Mutations in a minibinder against hydrogenase maturation factor HypA

The surface that the binder covered on HypA, a hydrogenase maturation factor from Chloroflexota, consisted mostly of beta strands, with a short loop and one face of a helix alongside. It mixed hydrophobic side chains with acidic and basic ones.

Target sequence: MHELSIVESLLALVLEHADKAEAEKVVGVNLVVGELSGVVDEAVEFYWDFLTRETIAKDSRIIFRHVSARLKCRKCGEVFLSSENGYICPKCSEQQVDIIAGRELFIESLEVE

Starting binder, 72 residues: KGLIPFAAFGKYSKEEKESIKETMIERLEEIMKEQSDENKELFEMAIAALEAAFDDDDDDDNFSFSLVIKLN

This is the structural model for those sequences.
């Protein structure tokens, strides 16, 4: 399952970095989720509660920060949000664009004790 | 009590890595606004370390950065 594998990887990173910092407990996880990541907050929370039960991250909370999709026109270089004009450059109407933000999925920071 | 800013990357483009760096710096700056002068220095050091880590990224798909910020 897509989200399960992702949350397993996130937990591994959390535990690795908390252990390196010699933390006794993880209290919170600040997670950045791009609009285009395909990840749903509630699915992450469900798997997080399940996977953390026997770890120092038990009862920790995930704080989500969402990132909008940003595109860059290949012709003129204009940067725009997908909400402004879909996948079409608002300046020159070019449809060949690159995604430069919105696919992020990463841990921004941990709160520890 | 502490805060550990970090990033671990999968396969992101150069532009996406830049977006990630901006996101992390913006968040650290937001938190820093609510901090004592002593804590602000710690956040400034964390931001500088983060910028240096991203500048040293040559071609590695696996990047991680962490720093412990102990709050008063």
């Amino acid at each position: 399952m897509h989200e399960l594998s992702i949350v397993e990887s996130l937990l591994a990173l959390v535990l690795e970095h908390a252990d390196k910092a010699e933390a006794e407990k993880v209290v919170g996880v600040n997670l950045v989720v791009g609009e285009l990541s395909g990840v749903v907050d509630e699915a992450v929370e469900f798997y997080w509660d399940f996977l953390t039960r026997e770890t120092i991250a038990k009862d920790s909370r995930i704080i989500f920060r969402h990132v909008s999709a940003r595109l860059k026109c290949r012709k003129c270089g204009e940067v725009f949000l997908s909400s402004e004009n879909g996948y079409i450059c608002p300046k020159c109407s070019e449809q060949q664009v690159d995604i430069i933000a919105g696919r992020e999925l990463f841990i921004e920071s941990l709160e520890v004790e | 009590k502490g805060l550990i800013p970090f990033a671990a990357f999968g396969k992101y483009s150069k532009e996406e890595k830049e977006s990630i760096k901006e996101t992390m710096i913006e968040r650290l700056e937001e938190i820093m606004k609510e901090q004592s002068d002593e804590n602000k220095e710690l956040f400034e050091m964390a931001i500088a370390a983060l910028e240096a880590a991203f500048d040293d990224d040559d071609d590695d798909d696996n990047f991680s950065f962490s720093l412990v910020i102990k709050l008063n």

All structures and all gains or losses in binding were computed predictions, and none was checked by experiment. Each design was made from the best one so far, called the reference, and compared with it. Mutated positions always belong to the binder, and target residues are labelled as such.

1. The mutations were I to Y at position 20 and E to H at position 30, both in the first helix. The starting binder had no reliable placement on the target, so neither old residue had assignable contacts. Predicted affinity sank below that of the reference. The variant could not be placed reliably either, which left the loss unexplained, and both mutations were dropped.

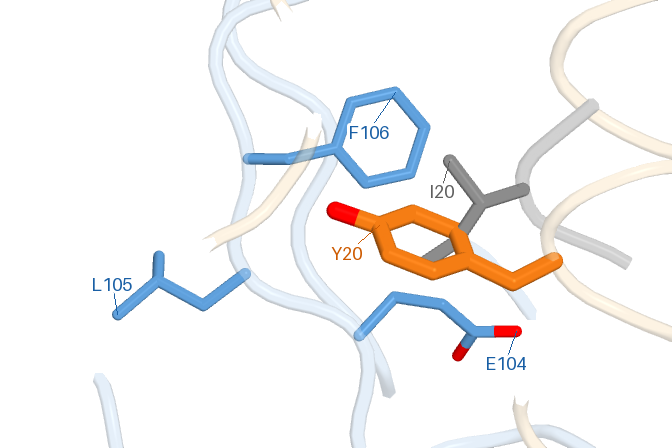
I to Y at position 20 near target E104, L105 and F106, with the old side chain in gray, the new one in orange and target residues in blue. In every panel, a dashed line is a polar contact in that particular model; only those that persist from model to model count as bonds in the text.

2. This design changed E to K at position 16, reversing a charge in the first helix where no target partner could be identified. Once the lysine was in the sequence, affinity was expected to be lower. The binding geometry remained uncertain and offered no reason, and E16 stayed.

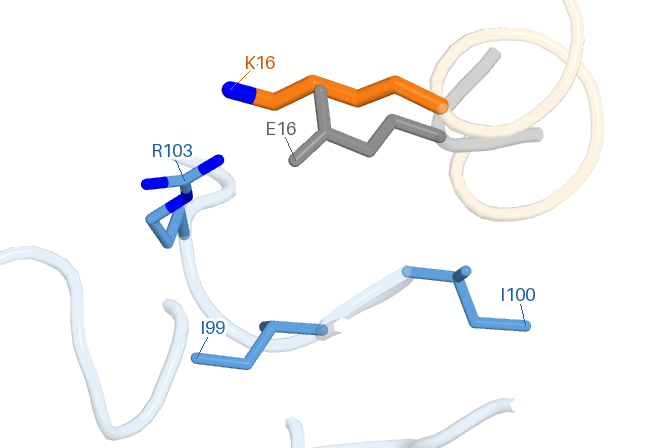
E to K at position 16, with target I99, I100 and R103.

3. F to R at position 6, in the first strand, was paired with Y to H at position 12, in the following loop. The contacts of both aromatic residues were unknown. Judged against the reference, the modelled hold on the target was looser. No dependable complex emerged to show which mutation mattered, and neither was kept.

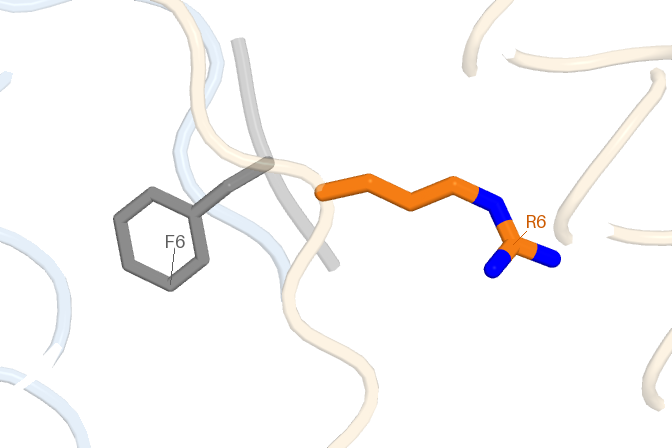
F to R at position 6, with the old binder laid onto the new pose and no target residue near enough to draw.

4. The mutation was R to Y at position 27, in the first helix, where the arginine had no established partner. The computed verdict was stabilizing for binding, and this design became the reference. The binder now took up a well-defined position, with Y27 lying against target E108 and S109 and hydrogen bonding to the serine. A tyrosine ring can rest on a strand surface while its hydroxyl accepts or donates a hydrogen bond, which probably suited this patch better than a flexible, charged arginine.

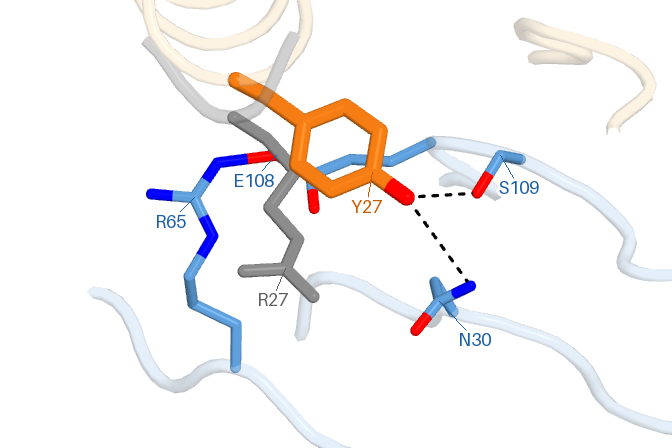
R to Y at position 27, with target N30, R65, E108 and S109.

5. L to W at position 3 came with V to T at position 68. In the first strand, L3 had rested against target S109, and in the second, V68 had touched target A21. For this binder, the pair was predicted to hinder binding and was discarded. The defined placement disappeared. Tryptophan may have been too bulky beside the target strand, or threonine too polar beside the alanine, but the effects could not be separated.

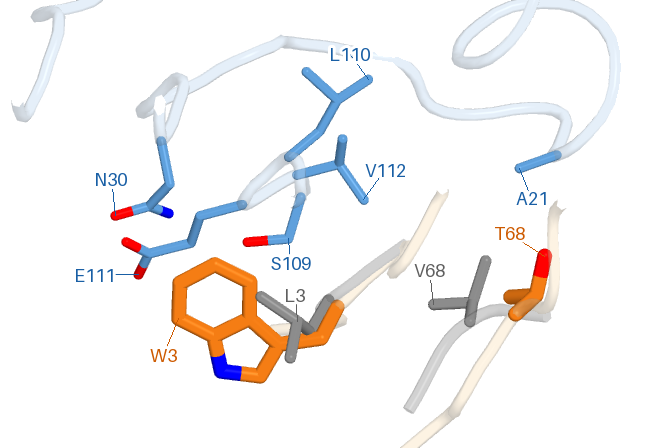
L to W at position 3 and V to T at position 68, with target A21, N30 and S109 through V112.

6. The first strand received G to M at position 2 and P to I at position 5. G2 had made a backbone hydrogen bond with target V112, while P5 had only grazed target E108 and S109. The predicted affinity conferred by the pair exceeded that of the reference, and both were carried forward. M2 kept the backbone bond and added packing against target V112, whereas I5 remained marginal. Binder K1 gained packing and a salt bridge with target E111, and binder E15 a salt bridge with target K72. The added hydrophobic contact may have helped, as may replacing glycine and proline with residues better suited to a strand.

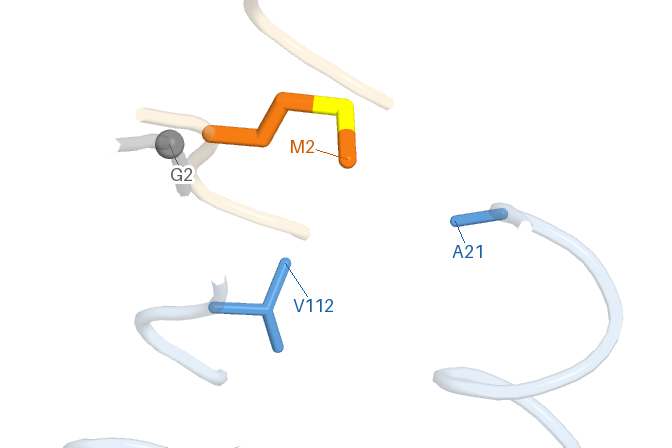
G to M at position 2, with target A21 and V112.

7. The first helix received S to D at position 19 and M to R at position 24. S19 had hydrogen bonded to target R70, and M24 had lain against target F106 and E108. Predicted affinity fell below that of the reference, which was retained. R24 still touched target F106 and formed a salt bridge with target E108, but D19 found no lasting partner. Binder Y12 lost its bond to the backbone of target L105, binder I20 its packing with target F106, and binder E22 its salt bridge with target R70. The new charge pair apparently could not make up for the disturbance around it.

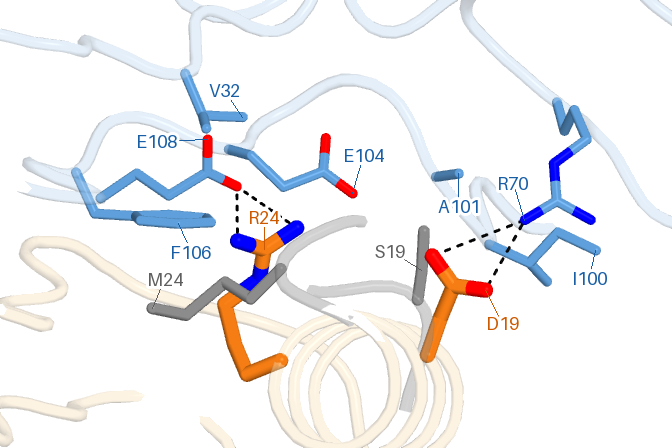
S to D at position 19 and M to R at position 24, with target residues including R70, F106 and E108.

8. The loop after the first strand received A to P at position 8 and F to Q at position 9. A8 had made no persistent contact, and F9 had leaned on target F106. With both mutations in place, computed affinity was higher, and the design became the reference. P8 now met target F106, while Q9 touched target L13 and F106 and hydrogen bonded to the backbone of target I107. Binder F6 also gained contact with target L13, and binder Y27 with target R65. Proline may have stiffened the loop while glutamine anchored it, although neither was tested alone.

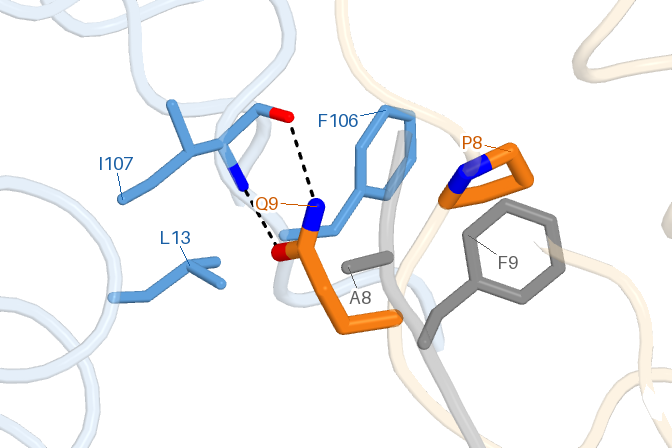
A to P at position 8 and F to Q at position 9, with target L13, F106 and I107.

9. The mutation was F to L at position 6. The phenylalanine had sat among target L13, H17, I107 and L110, its backbone bonded to that of target E108. Against the reference, the modelled hold was firmer, and L6 was adopted. Leucine preserved the backbone bond and the packing, except with target L110 in this model. Since it added no contact, the smaller hydrophobic side chain probably just fitted more comfortably between the target's helix and strand.

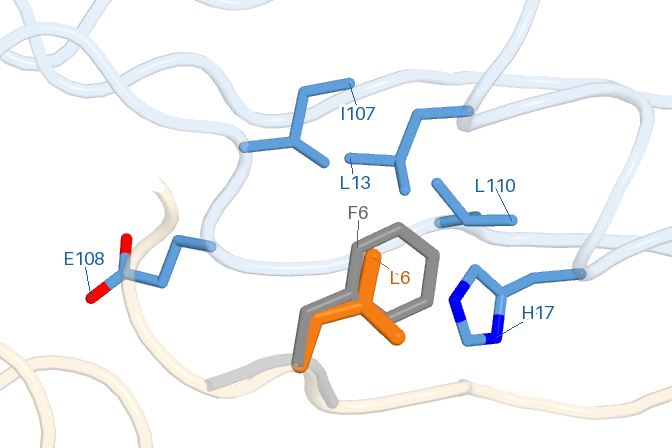
F to L at position 6, with target L13, H17, I107, E108 and L110.

10. L to A at position 3 was combined with E to K at position 26. L3 had contacted target S109 and E111, while E26, in the first helix, had only brushed target R65. The predicted verdict was strongly destabilizing for binding, and the pair was rejected. A3 scarcely reached target L110, and K26 had no stable partner. Binder I4 gained contact with target H17, but binder Q9 left target F106 and binder T23 lost its backbone hydrogen bond to target R65. Removing the leucine's packing was a plausible cause, though a lysine near the target's arginine could also have contributed.

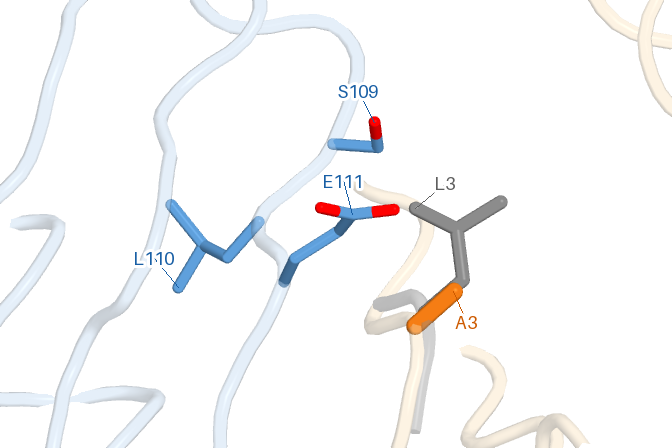
L to A at position 3, with target S109, L110 and E111.

11. This design changed S to V at position 19. In the current reference, the serine made only glancing contact with target R70, I100, A101 and E104. For this binder, the mutation was predicted to be roughly neutral, so S19 stayed. V19 settled against target I100, while binder M24 lost contact with target F106, and the gain and loss may have cancelled.

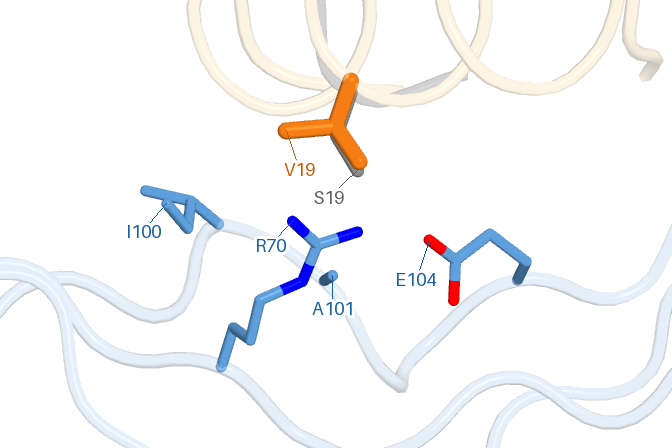
S to V at position 19, with target R70, I100, A101 and E104.

12. The mutation was S to T at position 13, a loop residue with no sustained target contact. The computed affinity with threonine about equalled that of the reference, which stood. T13 merely skimmed target R103, so its extra methyl group probably buried too little surface to matter.

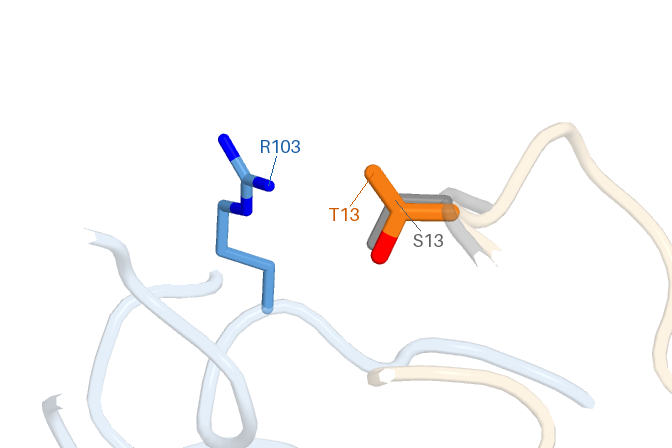
S to T at position 13, with target R103.

13. L to K at position 3 came with L to A at position 6. L3 had lain against target S109 and E111. L6 had nestled among target L13, H17 and I107 and shared a backbone bond with target E108. Predicted affinity sank far below that of the reference, and both leucines were retained. The variant no longer had a trustworthy placement. Stripping hydrophobic bulk from the first strand probably undermined its pairing with the target, although each mutation's share was unknown.

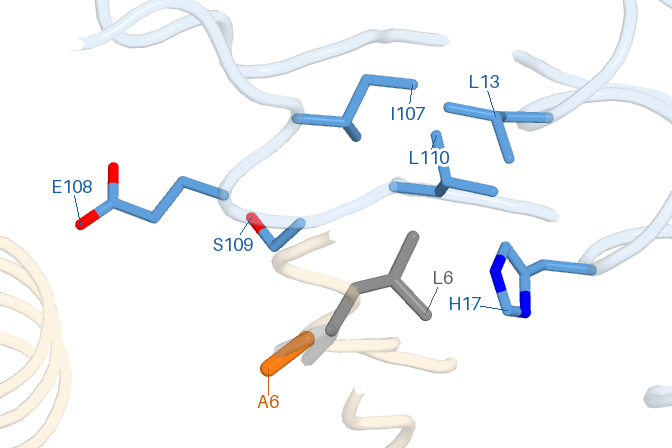
L to A at position 6, with target L13, H17 and I107 through L110.

14. T to Q at position 23, in the first helix, was paired with S to V at position 66, in the second strand. T23 had made a backbone hydrogen bond to target R65, and S66 had lightly touched target H17. Once both were in the sequence, affinity was expected to be higher, and this design became the reference. Q23 hydrogen bonded to target R65 and E104 and rested against target V67, while V66 stayed peripheral. Binder M24 lost contact with target F106, and binder Y27 with target R65. The contacts suggested glutamine's longer reach as the reason, but valine's preference for strands could also have helped.

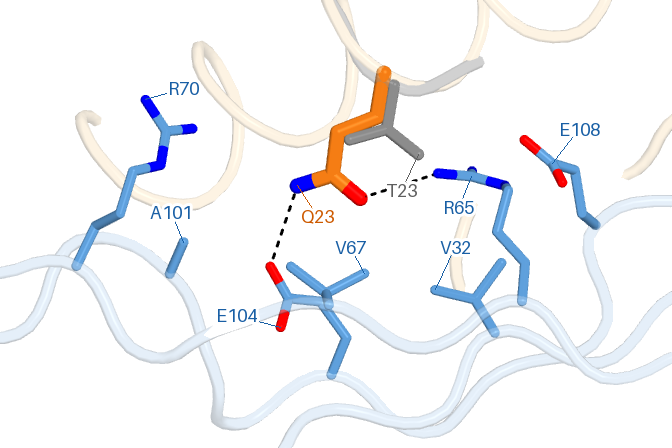
T to Q at position 23, with target residues including R65, V67 and E104.

15. This design changed E to K at position 51, in the second helix, where the glutamate had no regular contact with the target. Compared with the reference, the predicted hold was neither firmer nor looser, and the mutation was not kept. K51 also found no partner, so the charge reversal was probably too remote to matter.

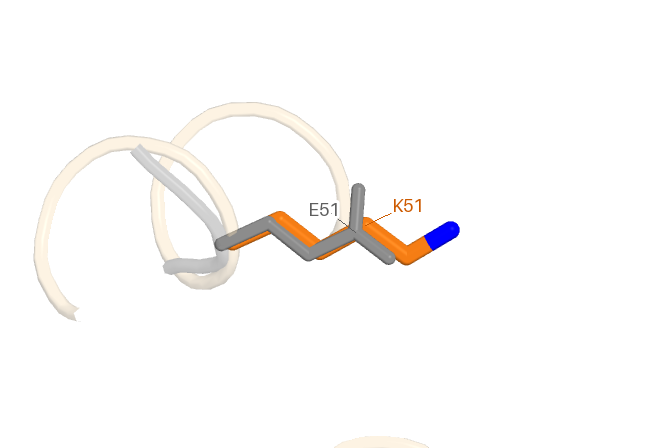
E to K at position 51, with no target residue close enough to draw.

16. K to N at position 11 was combined with S to V at position 19. K11, in the loop, had not engaged the target, while S19 in this reference hydrogen bonded to target R70. The computed verdict was about neutral for binding, and the reference stood. N11 remained unengaged, and V19 contacted target I100. Binder Q23 exchanged its side-chain bonds to target R65 and E104 for a backbone bond to that arginine, which binder Y27 also touched again. Added packing seemed to balance the lost polar contacts.

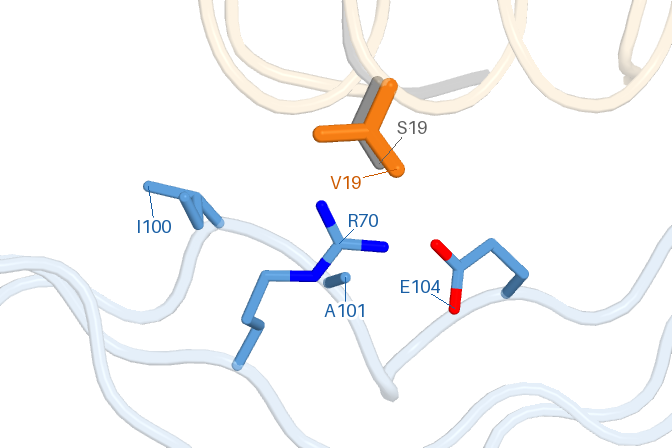
S to V at position 19, shown beside target R70, I100, A101 and E104.

17. The mutation was M to Q at position 24, where the methionine had rested against target E108. For this binder, it was predicted to hinder binding, and M24 stayed. Q24 touched target F106 and E108 and hydrogen bonded to the latter, and binder L71 reached target E111. However, binder Q23 lost its bond to target R65, and binder Y27 lost its bond and packing with target N30. As in the design containing R24, a polar link to target E108 appeared to come at the expense of neighbouring helix contacts.

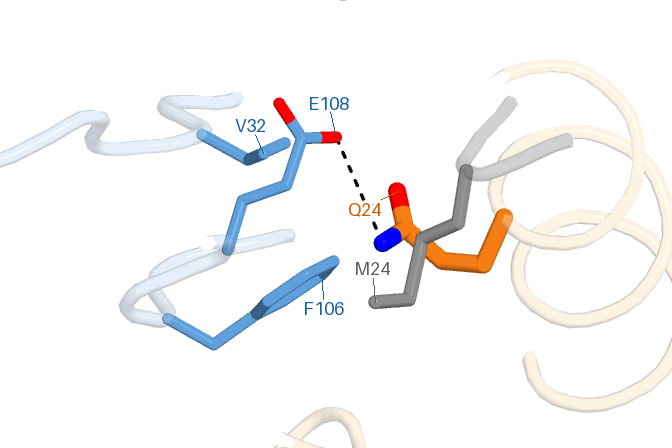
M to Q at position 24, with target V32, F106 and E108.

18. S to V at position 19 was made alone on the reference containing Q23, replacing the serine that bonded to target R70. The predicted affinity it conferred about matched that of the reference, and serine was retained. V19 lay against target I100 and A101, while binder Q23 again traded its bonds to target R65 and E104 for a backbone bond to the arginine. That rearrangement therefore did not require the mutation at position 11, and again looked like an even exchange.

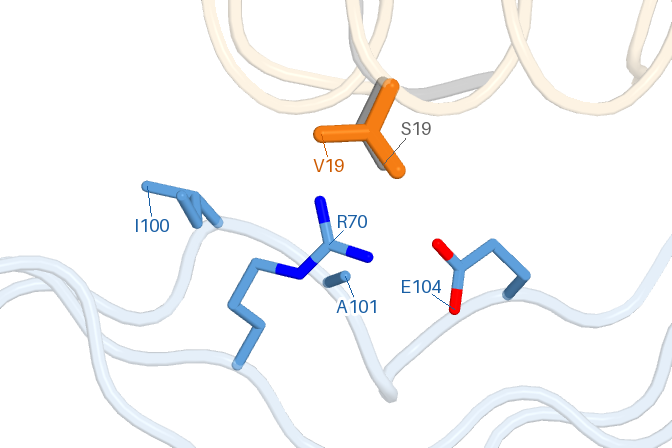
S to V at position 19, among target R70, I100, A101 and E104.

The best design overall was design 14, which had a confidently modelled interface and was predicted to bind far better than the start. Its new residues were M2, I5, L6, P8, Q9, Q23, Y27 and V66.

Final binder: KMLIILAPQGKYSKEEKESIKEQMIEYLEEIMKEQSDENKELFEMAIAALEAAFDDDDDDDNFSFVLVIKLN

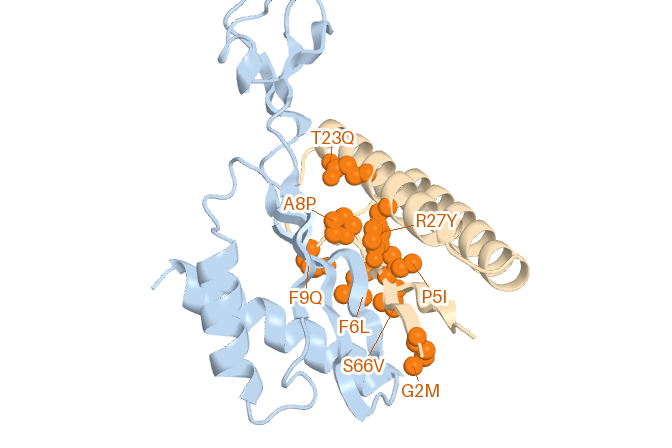
The whole final complex, with the target in pale blue, the binder in pale orange and side chains that differ from the start as orange spheres.

The predictions favored a binder that paired a strand with the target, through backbone hydrogen bonds from binder positions 2, 4 and 6 to target V112, L110 and E108, respectively. Hydrophobic M2, L3, I4 and L6 lined this strand, with leucine preferred to phenylalanine beside target L13 and H17. In the following loop, the favored combination was P8 against target F106, with Q9 and Y12 offering hydrogen bonds to the target backbone at I107 and L105.

Along the first helix, the models favored tyrosine at position 27 against target N30, E108 and S109, the single change that first gave a defined complex. They also favored a design with a long, neutral polar side chain at position 23, bridging target R65 and E104, and hydrophobic residues at positions 20 and 24. Binder K1, E15 and E16 complemented the charges of target E111, K72 and R103. Position 19 accepted serine or valine, and the mutations tried at positions 11, 13 and 51 made little predicted difference.

The predictions disfavored lysine at position 16 and glutamine at position 24. They also disfavored every design that replaced L3, put alanine or arginine at position 6, or added charges at positions 19 and 24, although those mutations were only tested in pairs. A new hydrogen bond or salt bridge did not by itself ensure better predicted binding when contacts around it were lost.